Nanobody variants against a peptidase S24/S26A/S26B/S26C domain-containing protein

The target is a peptidase S24/S26A/S26B/S26C domain-containing protein from Pseudomonadota.

Target sequence: MINVGSDHVLIDRMLVAEPSRTVIISIKGDSMMDAGLIDGDNIVVKREEIYKSGDIVVAIVDGDFTVKYLAKDAQGFYLKPGNQAYDDIRAKQEMKIFGLVTGSFRVY

Starting nanobody, numbered sequentially rather than by an antibody scheme: EVQLVESGGGLVQPGGSLRLSCAASGYTFIDYGFGWYRQAPGKGREFVAAINSNGNTAYADSVKGRFTISRDNSKNTVYLQMNSLRAEDTAVYYCAARERYGDIYRYWGQGTQVTVSS

A model of the two together, with the target as the first chain:
Amino acid sequence: MINVGSDHVLIDRMLVAEPSRTVIISIKGDSMMDAGLIDGDNIVVKREEIYKSGDIVVAIVDGDFTVKYLAKDAQGFYLKPGNQAYDDIRAKQEMKIFGLVTGSFRVY
Amino acid sequence: EVQLVESGGGLVQPGGSLRLSCAASGYTFIDYGFGWYRQAPGKGREFVAAINSNGNTAYADSVKGRFTISRDNSKNTVYLQMNSLRAEDTAVYYCAARERYGDIYRYWGQGTQVTVSS
Repeated sequence: MINVGSDHVLIDRMLVAEPSRTVIISIKGDSMMDAGLIDGDNIVVKREEIYKSGDIVVAIVDGDFTVKYLAKDAQGFYLKPGNQAYDDIRAKQEMKIFGLVTGSFRVY
Repeated sequence: EVQLVESGGGLVQPGGSLRLSCAASGYTFIDYGFGWYRQAPGKGREFVAAINSNGNTAYADSVKGRFTISRDNSKNTVYLQMNSLRAEDTAVYYCAARERYGDIYRYWGQGTQVTVSS
């Protein structure tokens, strides 16, 4: 962290280390509430080649973006909500991981 | 395709109770998740409670222990039981529906006013 002024913090360096591989997406809904992500939060999403169980990911499921935990069991990988009022999503016809959620921020 | 109509709002004293109802039309009620959201004057819409097709529930921290969401699949109705009401609960309450695996609430009611005032 480098302070260029008396009270400056370089937030972009804290959140976005690799801008060419990173996008910011606004969350809609409450499916990741237990992970501290609420409607209107901004998430920092980094494109990766490898994802593991426990990662928070942005995925594309049947053409729709969703934010979930990536989870794994004996049947393979699936998407797990951070909210018990939502259902696990197993491999539907088309499920692709778009990127890894590496951070979030909220504007009041 | 899904229509939602809220009822049961009104004026109530602090510490009182109200039960909101959300009548849903459609043959696929069982396949939907539902939520209650509220909006106070001059503020953004905020999450209150959610219930999935299996009956599992979640609540905002501000209402845990006071509010209970439920659904009656035989009547195609979602309820919000609100107990121990406070002035800060004053808002228009909206019922919303989402497809079972969708994150986005695509269907919203017109809202019902809840006013908590002495």

All structures and binding effects described here are computed, and however reasonable they seem, none has been measured.

The first variant carries D103K in the binder's CDR3. The original aspartate hydrogen-bonds to target S31 and T66 and forms a salt bridge with target K68. Predicted binding is far weaker, and the starting sequence stays as the working design. The model finds no reliable placement for the variant. A likely reason is that lysine brings a longer, positive side chain up against target K68, turning attraction into repulsion.

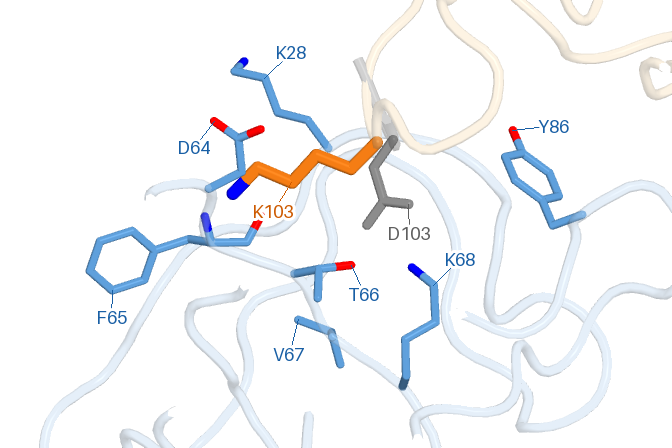
D103K near target T66, K68 and Y86, with the old side chain in gray, the new one in orange and target residues in blue. Only one of the repeated predictions is pictured each time, with dashes for its possible hydrogen bonds; the text goes by what most predictions agree on, which may be fewer bonds.

The next variant combines A58T in CDR2 with R100Y in CDR3. Binder A58 only grazes target M33, N83 and A85, while R100 forms a salt bridge with target D87. The pair comes out behind in the prediction and is dropped. T58 rests on target A85 and Y100 on target I89. The binder shifts, so that its N52, S53 and R98 gain contacts with target D87, while framework Y37 and F47 lose theirs around target D30 and M33. Those losses may outweigh the gains, but the effects of the two mutations cannot be separated.

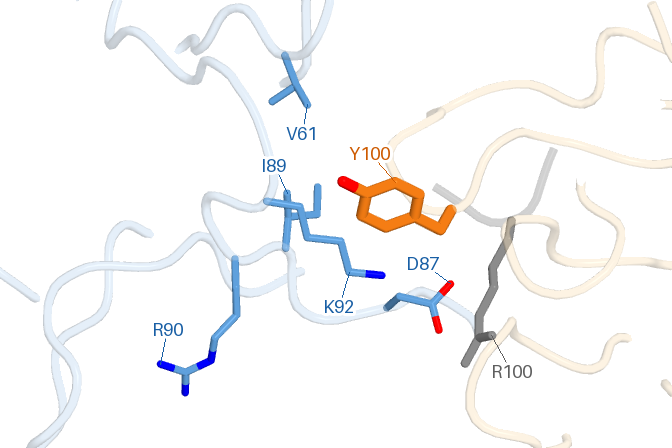
R100Y among target V61, D87, I89 and K92.

A58N changes the same lightly touching alanine, this time alone. Computed binding goes up, and A58N enters the working design. The asparagine lies against target M33 and N83 and hydrogen-bonds to target D34 and N83. Elsewhere, binder N52 settles against target D87 and binder I104 against target K28. The amide probably helps by reaching polar partners that a methyl group cannot use.

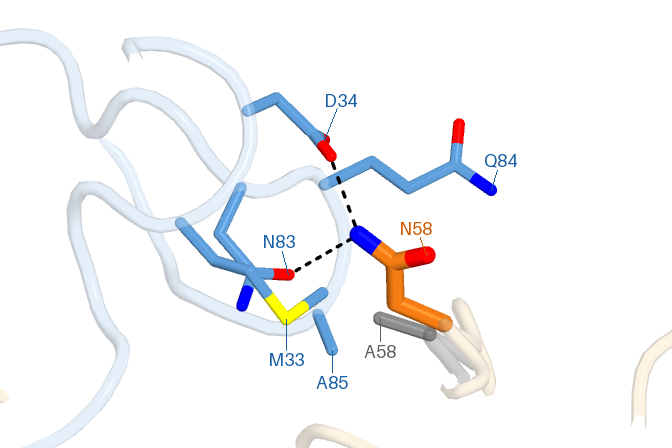
A58N beside target M33, D34, N83 and Q84.

I51V shortens a CDR2 residue that has only glancing contact with target A85. Predicted binding is essentially unchanged, and the working design keeps I51. Valine is just as marginal at the interface, which may be why one carbon matters so little. The hydrogen bond from binder Y105 to target Y86 disappears without evident cost.

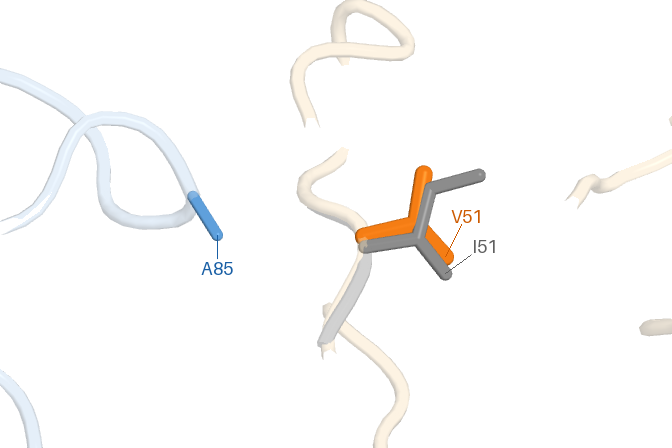
I51V next to target A85.

D103A removes the carboxylate that bonds with target S31, T66 and K68. This variant is a much poorer predicted binder and is set aside. It has no dependable pose from which to read contacts. Since alanine adds neither bulk nor positive charge, the result suggests that the aspartate's own interactions matter, beyond any repulsion the earlier lysine introduced.

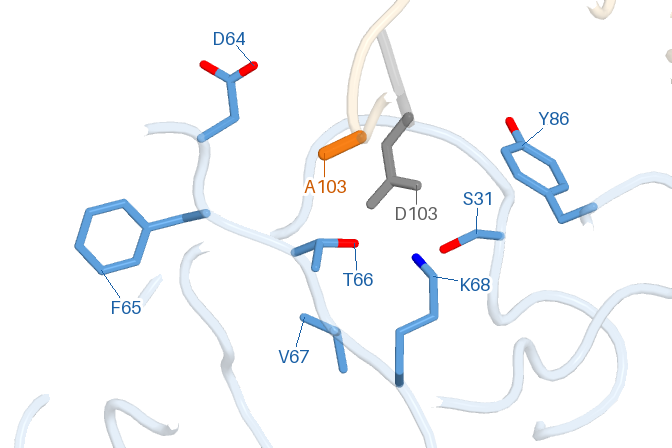
D103A with target S31, T66, K68 and Y86.

N52F in CDR2 and G102S in CDR3 are made together. Binder N52 sits against target A85 and D87 and hydrogen-bonds to the latter, while G102 just brushes target Y86. Predicted binding is much stronger, and both mutations carry forward. F52 spreads across target A85, Y86 and D87, whereas S102 still hardly meets Y86. The pose moves, bringing binder F47 onto target Q84 and A85 and binder A50 onto A85. Binder Y37, F47 and T57 give up contacts with target D30, M33 and Q84, respectively. A broader nonpolar surface against this target loop is a plausible explanation, although neither mutation is tested alone.

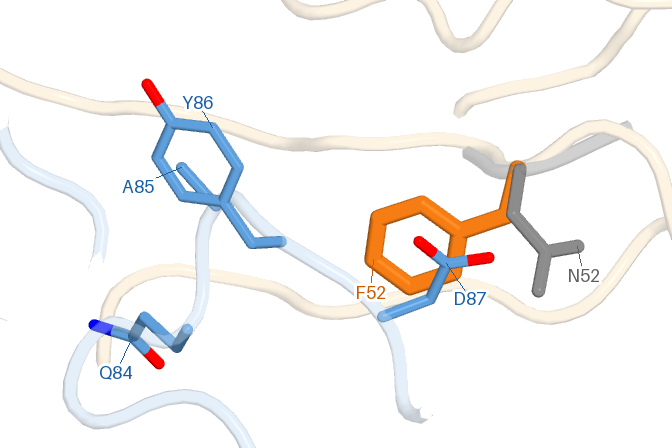
N52F along target Q84 to D87, with the earlier binder superimposed on the new pose.

Y101V replaces a CDR3 tyrosine that now leans on target V61, D62 and I89. The variant comes out ahead in the prediction and becomes the working design. Valine nestles among target V61, D64, T66 and I89. Its neighbor R100 gains a salt bridge with target D62, a hydrogen bond to the backbone of target R90 and contact with target K92, while binder D103 loses some packing against target S31. The compact side chain seems to fit this patch better and may let the adjacent arginine reach new partners.

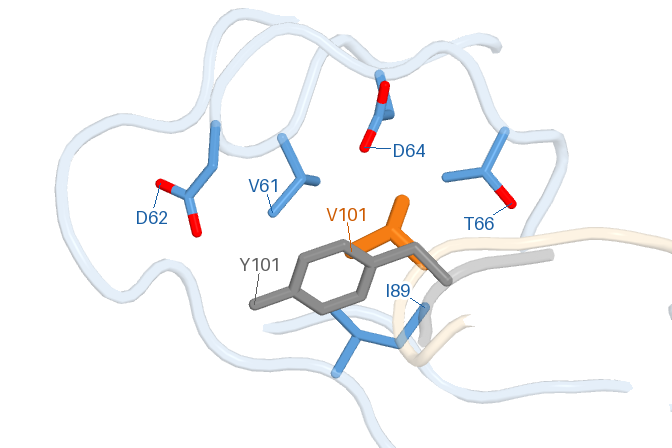
Y101V among target V61, D62, D64, T66 and I89.

D103N swaps the carboxylate for a neutral amide of similar shape. In the working design, D103 pairs its backbone with those of target D30 and S31, has further hydrogen bonds to target S31, T66, V67 and Y86, and keeps its salt bridge with K68. Computed binding goes down, so the aspartate stays. Asparagine preserves the network, except that the salt bridge becomes an ordinary hydrogen bond. This points to a contribution from the charge itself, and the surviving bonds may explain why the loss is milder than with alanine or lysine.

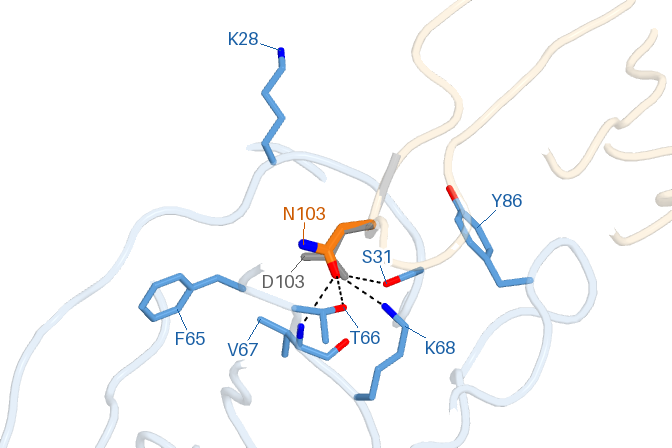
D103N surrounded by target S31, T66, V67, K68 and Y86.

N58I puts a branched hydrocarbon in place of the CDR2 asparagine, which in the current pose hydrogen-bonds to the backbone of target Q84. The variant falls far behind in the prediction, and N58 is retained. No trustworthy complex emerges. Isoleucine cannot supply that side-chain bond, and its branching may fit poorly against the loop, though neither idea can be checked without a pose.

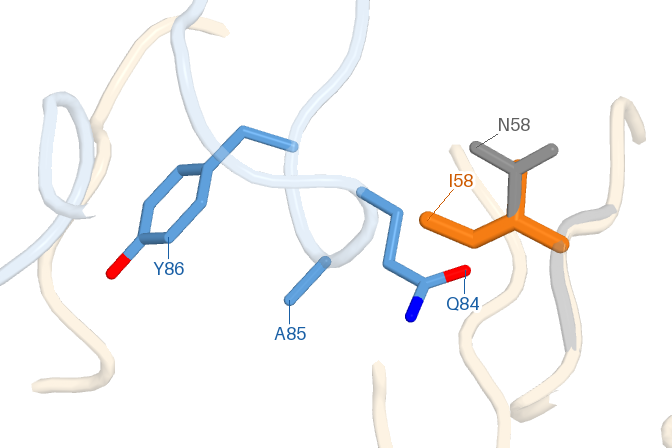
N58I near target Q84, A85 and Y86, with the variant overlaid on the earlier design's pose.

S102K lengthens a CDR3 residue whose backbone now hydrogen-bonds to target K68. Predicted binding is weaker, and the mutation is not kept. The lysine forms a salt bridge with target D64, and binder D103 regains its packing on target S31, but the backbone bond to K68 is gone. A salt bridge at the end of a flexible side chain may be worth less here than a bond that holds the loop itself.

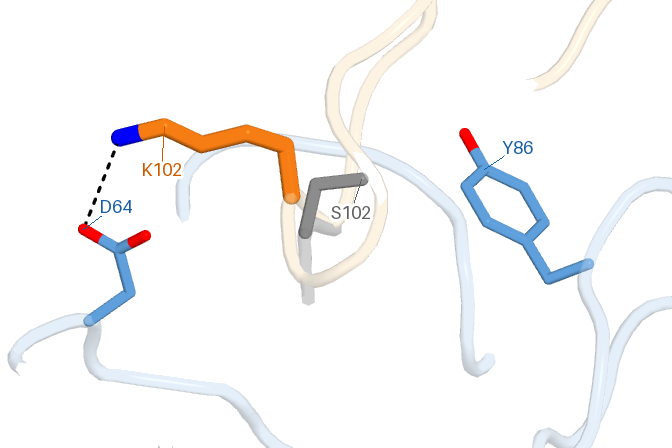
S102K with target D64 and Y86.

I104T places a smaller, more polar residue in CDR3, where isoleucine touches target G29 and bonds through its backbone to target Y86. The prediction comes out about level, and the working design retains I104. Threonine only skims G29 and Y86. Loosening these contacts costs little, which suggests that the isoleucine is not a main anchor.

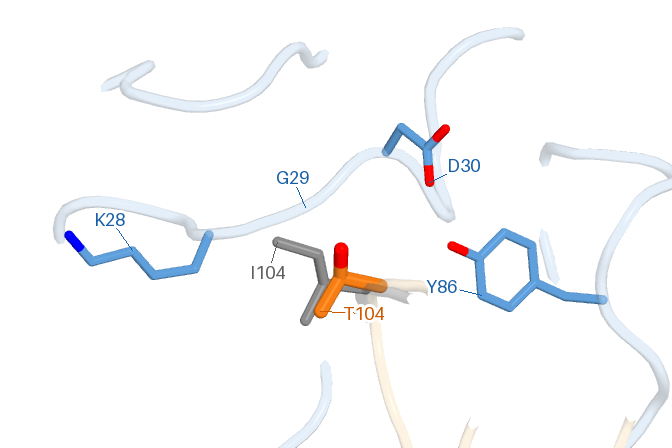
I104T near target K28, G29, D30 and Y86.

F52N is paired with I104D. The first removes the ring that covers target A85, Y86 and D87, and the second puts a charge where isoleucine meets target G29 and Y86. Computed binding drops sharply, and neither is adopted. D104 has no lasting target contact. In a shifted pose, N52 still lies on the same residues and hydrogen-bonds to target Q84, Y86 and D87, with binder S53, N54 and T57 adding bonds to that loop. However, binder F47 and A50 come away from it. The new hydrogen bonds may not repay the lost packing, and an acid near target D30 may also be unfavorable. Either mutation could be responsible.

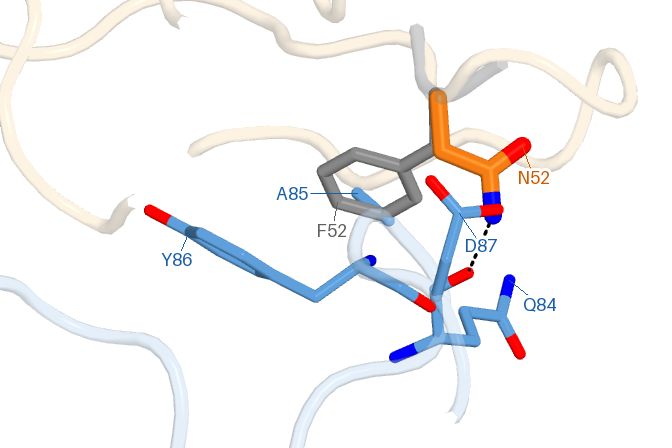
F52N beside target Q84, A85, Y86 and D87, with the earlier binder aligned to the new pose.

R100W replaces the arginine that pairs with target D62, bonds to the backbone of target R90 and lies against the similarly charged target K92. The result is a poorer predicted binder, so R100 remains. Tryptophan covers target V61, I89, R90 and K92, but the arginine's polar links are lost, as is the backbone bond from binder S102 to target K68. Wider packing and relief from the neighboring positive charge apparently do not make up for them.

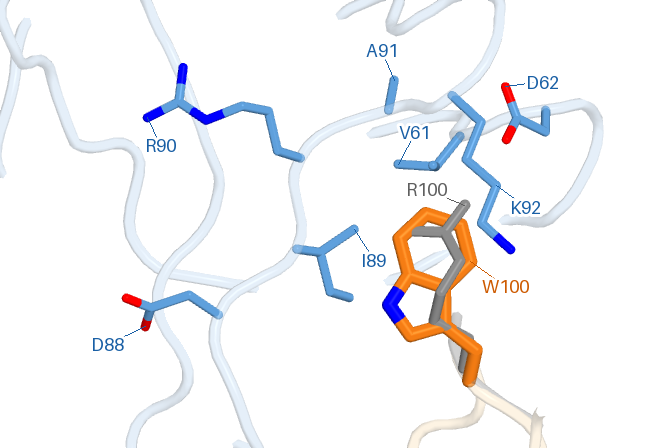
R100W with target V61, D62, I89, R90 and K92.

Y105R alters a CDR3 tyrosine that both rests on and hydrogen-bonds to target A85 and Y86. Predicted binding weakens greatly, and the tyrosine is kept. Arginine finds no stable partner, and the links from binder R98 to target D87, S102 to target K68 and D103 to target D30 all break. New ones form from binder N54, V101 and R106 to target D87, T66 and D30, respectively. Such scattered changes suggest that the tyrosine helps position the whole of CDR3.

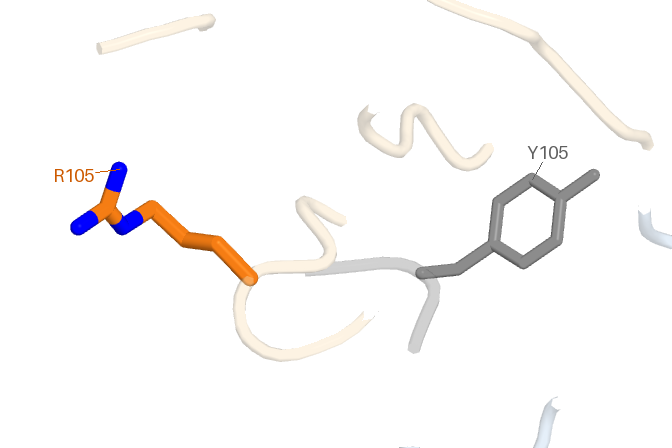
Y105R, with the earlier binder superimposed on the new pose and no target residues drawn.

D103S and I104G trim adjacent CDR3 residues: the aspartate that engages target S31, T66, K68 and their surroundings, and the isoleucine at target G29 and Y86. The variant comes out behind in the prediction and is not carried forward. Serine keeps the backbone pairing with target D30 and S31 and a hydrogen bond to T66, but loses the links to V67, K68 and Y86. Glycine makes only faint contact. The missing carboxylate fits the other results at position 103, though added flexibility from glycine could also contribute.

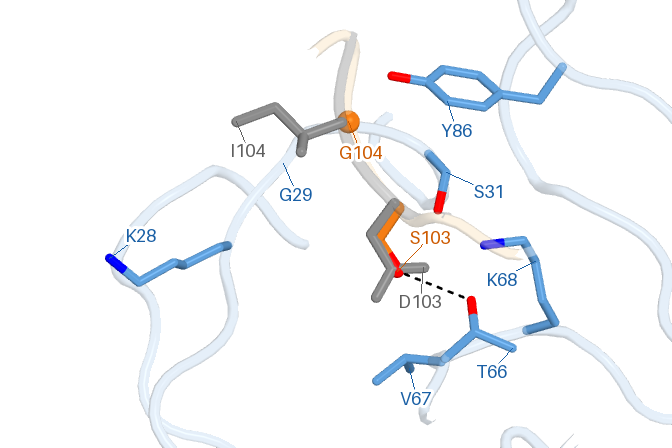
D103S and I104G near target G29, S31, T66, K68 and Y86.

R98E and Y105N change opposite ends of CDR3. Binder R98 lies against target Y86 and forms a salt bridge with D87, while Y105 holds target A85 and Y86. Computed binding goes down steeply, leaving the working design as it is. The variant cannot be placed with confidence. Glutamate would be expected to repel target D87, and asparagine lacks the tyrosine's broad ring, but their shares of the loss are unknown.

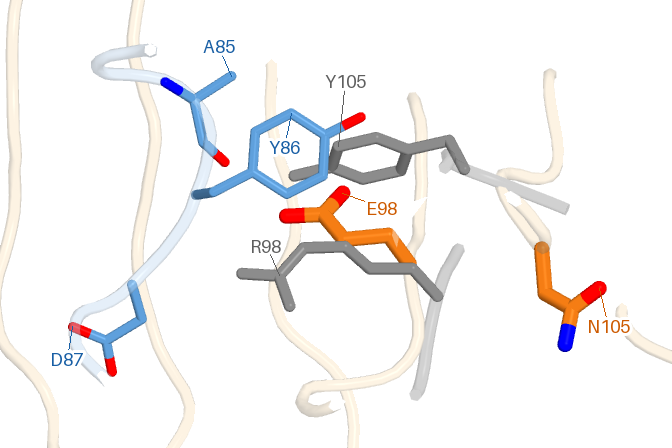
R98E and Y105N with target A85, Y86 and D87.

V101R and S102Q enlarge the valine seated among target V61, D64, T66 and I89 and the serine whose backbone bonds to target K68. This is a poorer predicted binder, and both mutations are discarded. R101 forms a salt bridge with target D64 but leaves the rest of the valine's patch, and Q102 merely brushes target Y86. Binder R100 loses its hold on target D62, R90 and K92, while binder Y59 gains a backbone bond to target Q84. As with S102K, reaching D64 seems to cost more than it returns, though here the two mutations share the result.

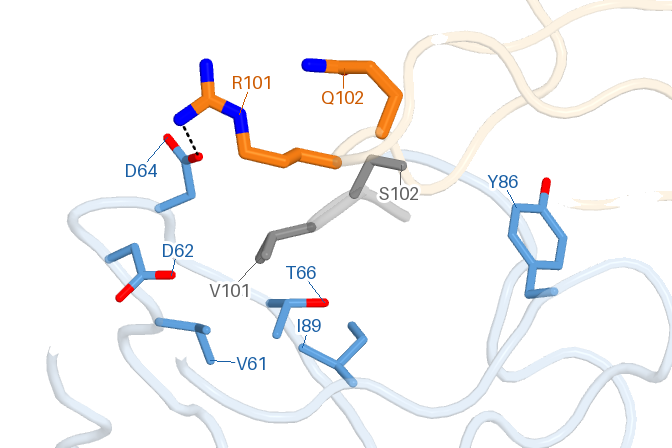
V101R and S102Q among target V61, D64, T66, Y86 and I89.

The best design overall carries N52F, A58N, Y101V and G102S. Its predicted binding is far stronger than that of the starting nanobody, and its interface is modelled with confidence.

Final sequence: EVQLVESGGGLVQPGGSLRLSCAASGYTFIDYGFGWYRQAPGKGREFVAAIFSNGNTNYADSVKGRFTISRDNSKNTVYLQMNSLRAEDTAVYYCAARERVSDIYRYWGQGTQVTVSS

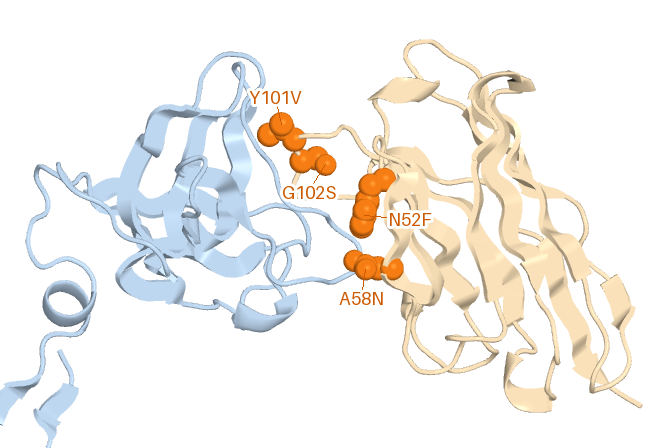
The whole final complex, with the target in pale blue, the binder in pale orange and side chains that differ from the start as orange spheres.

The predictions favor a binder that anchors an aspartate at position 103 against target S31, T66 and K68. Both its hydrogen bonds and its charge appear to count. They also favor close coverage of the target loop from Q84 to D87, with a tyrosine at binder position 105 and a hydrogen-bonding asparagine at 58. An aromatic ring at 52, supported by binder F47 and A50, and an arginine at 98 facing target D87 complete that surface, although the evidence for those two positions comes from paired mutations.

Near target V61 and I89, the preferred arrangement is a compact valine at binder position 101, flanked by an arginine at 100 that reaches target D62 and a small residue at 102 whose backbone can meet target K68. Binder positions 51 and 104 tolerate valine and threonine, respectively. The predictions argue against neutralizing or reversing the charge at 103, placing isoleucine at 58, and replacing the ring at 105 with arginine. They also disfavor tryptophan at 100 and long positive side chains at 101 or 102, whose new contacts come at the expense of those that appear to hold CDR3 in place.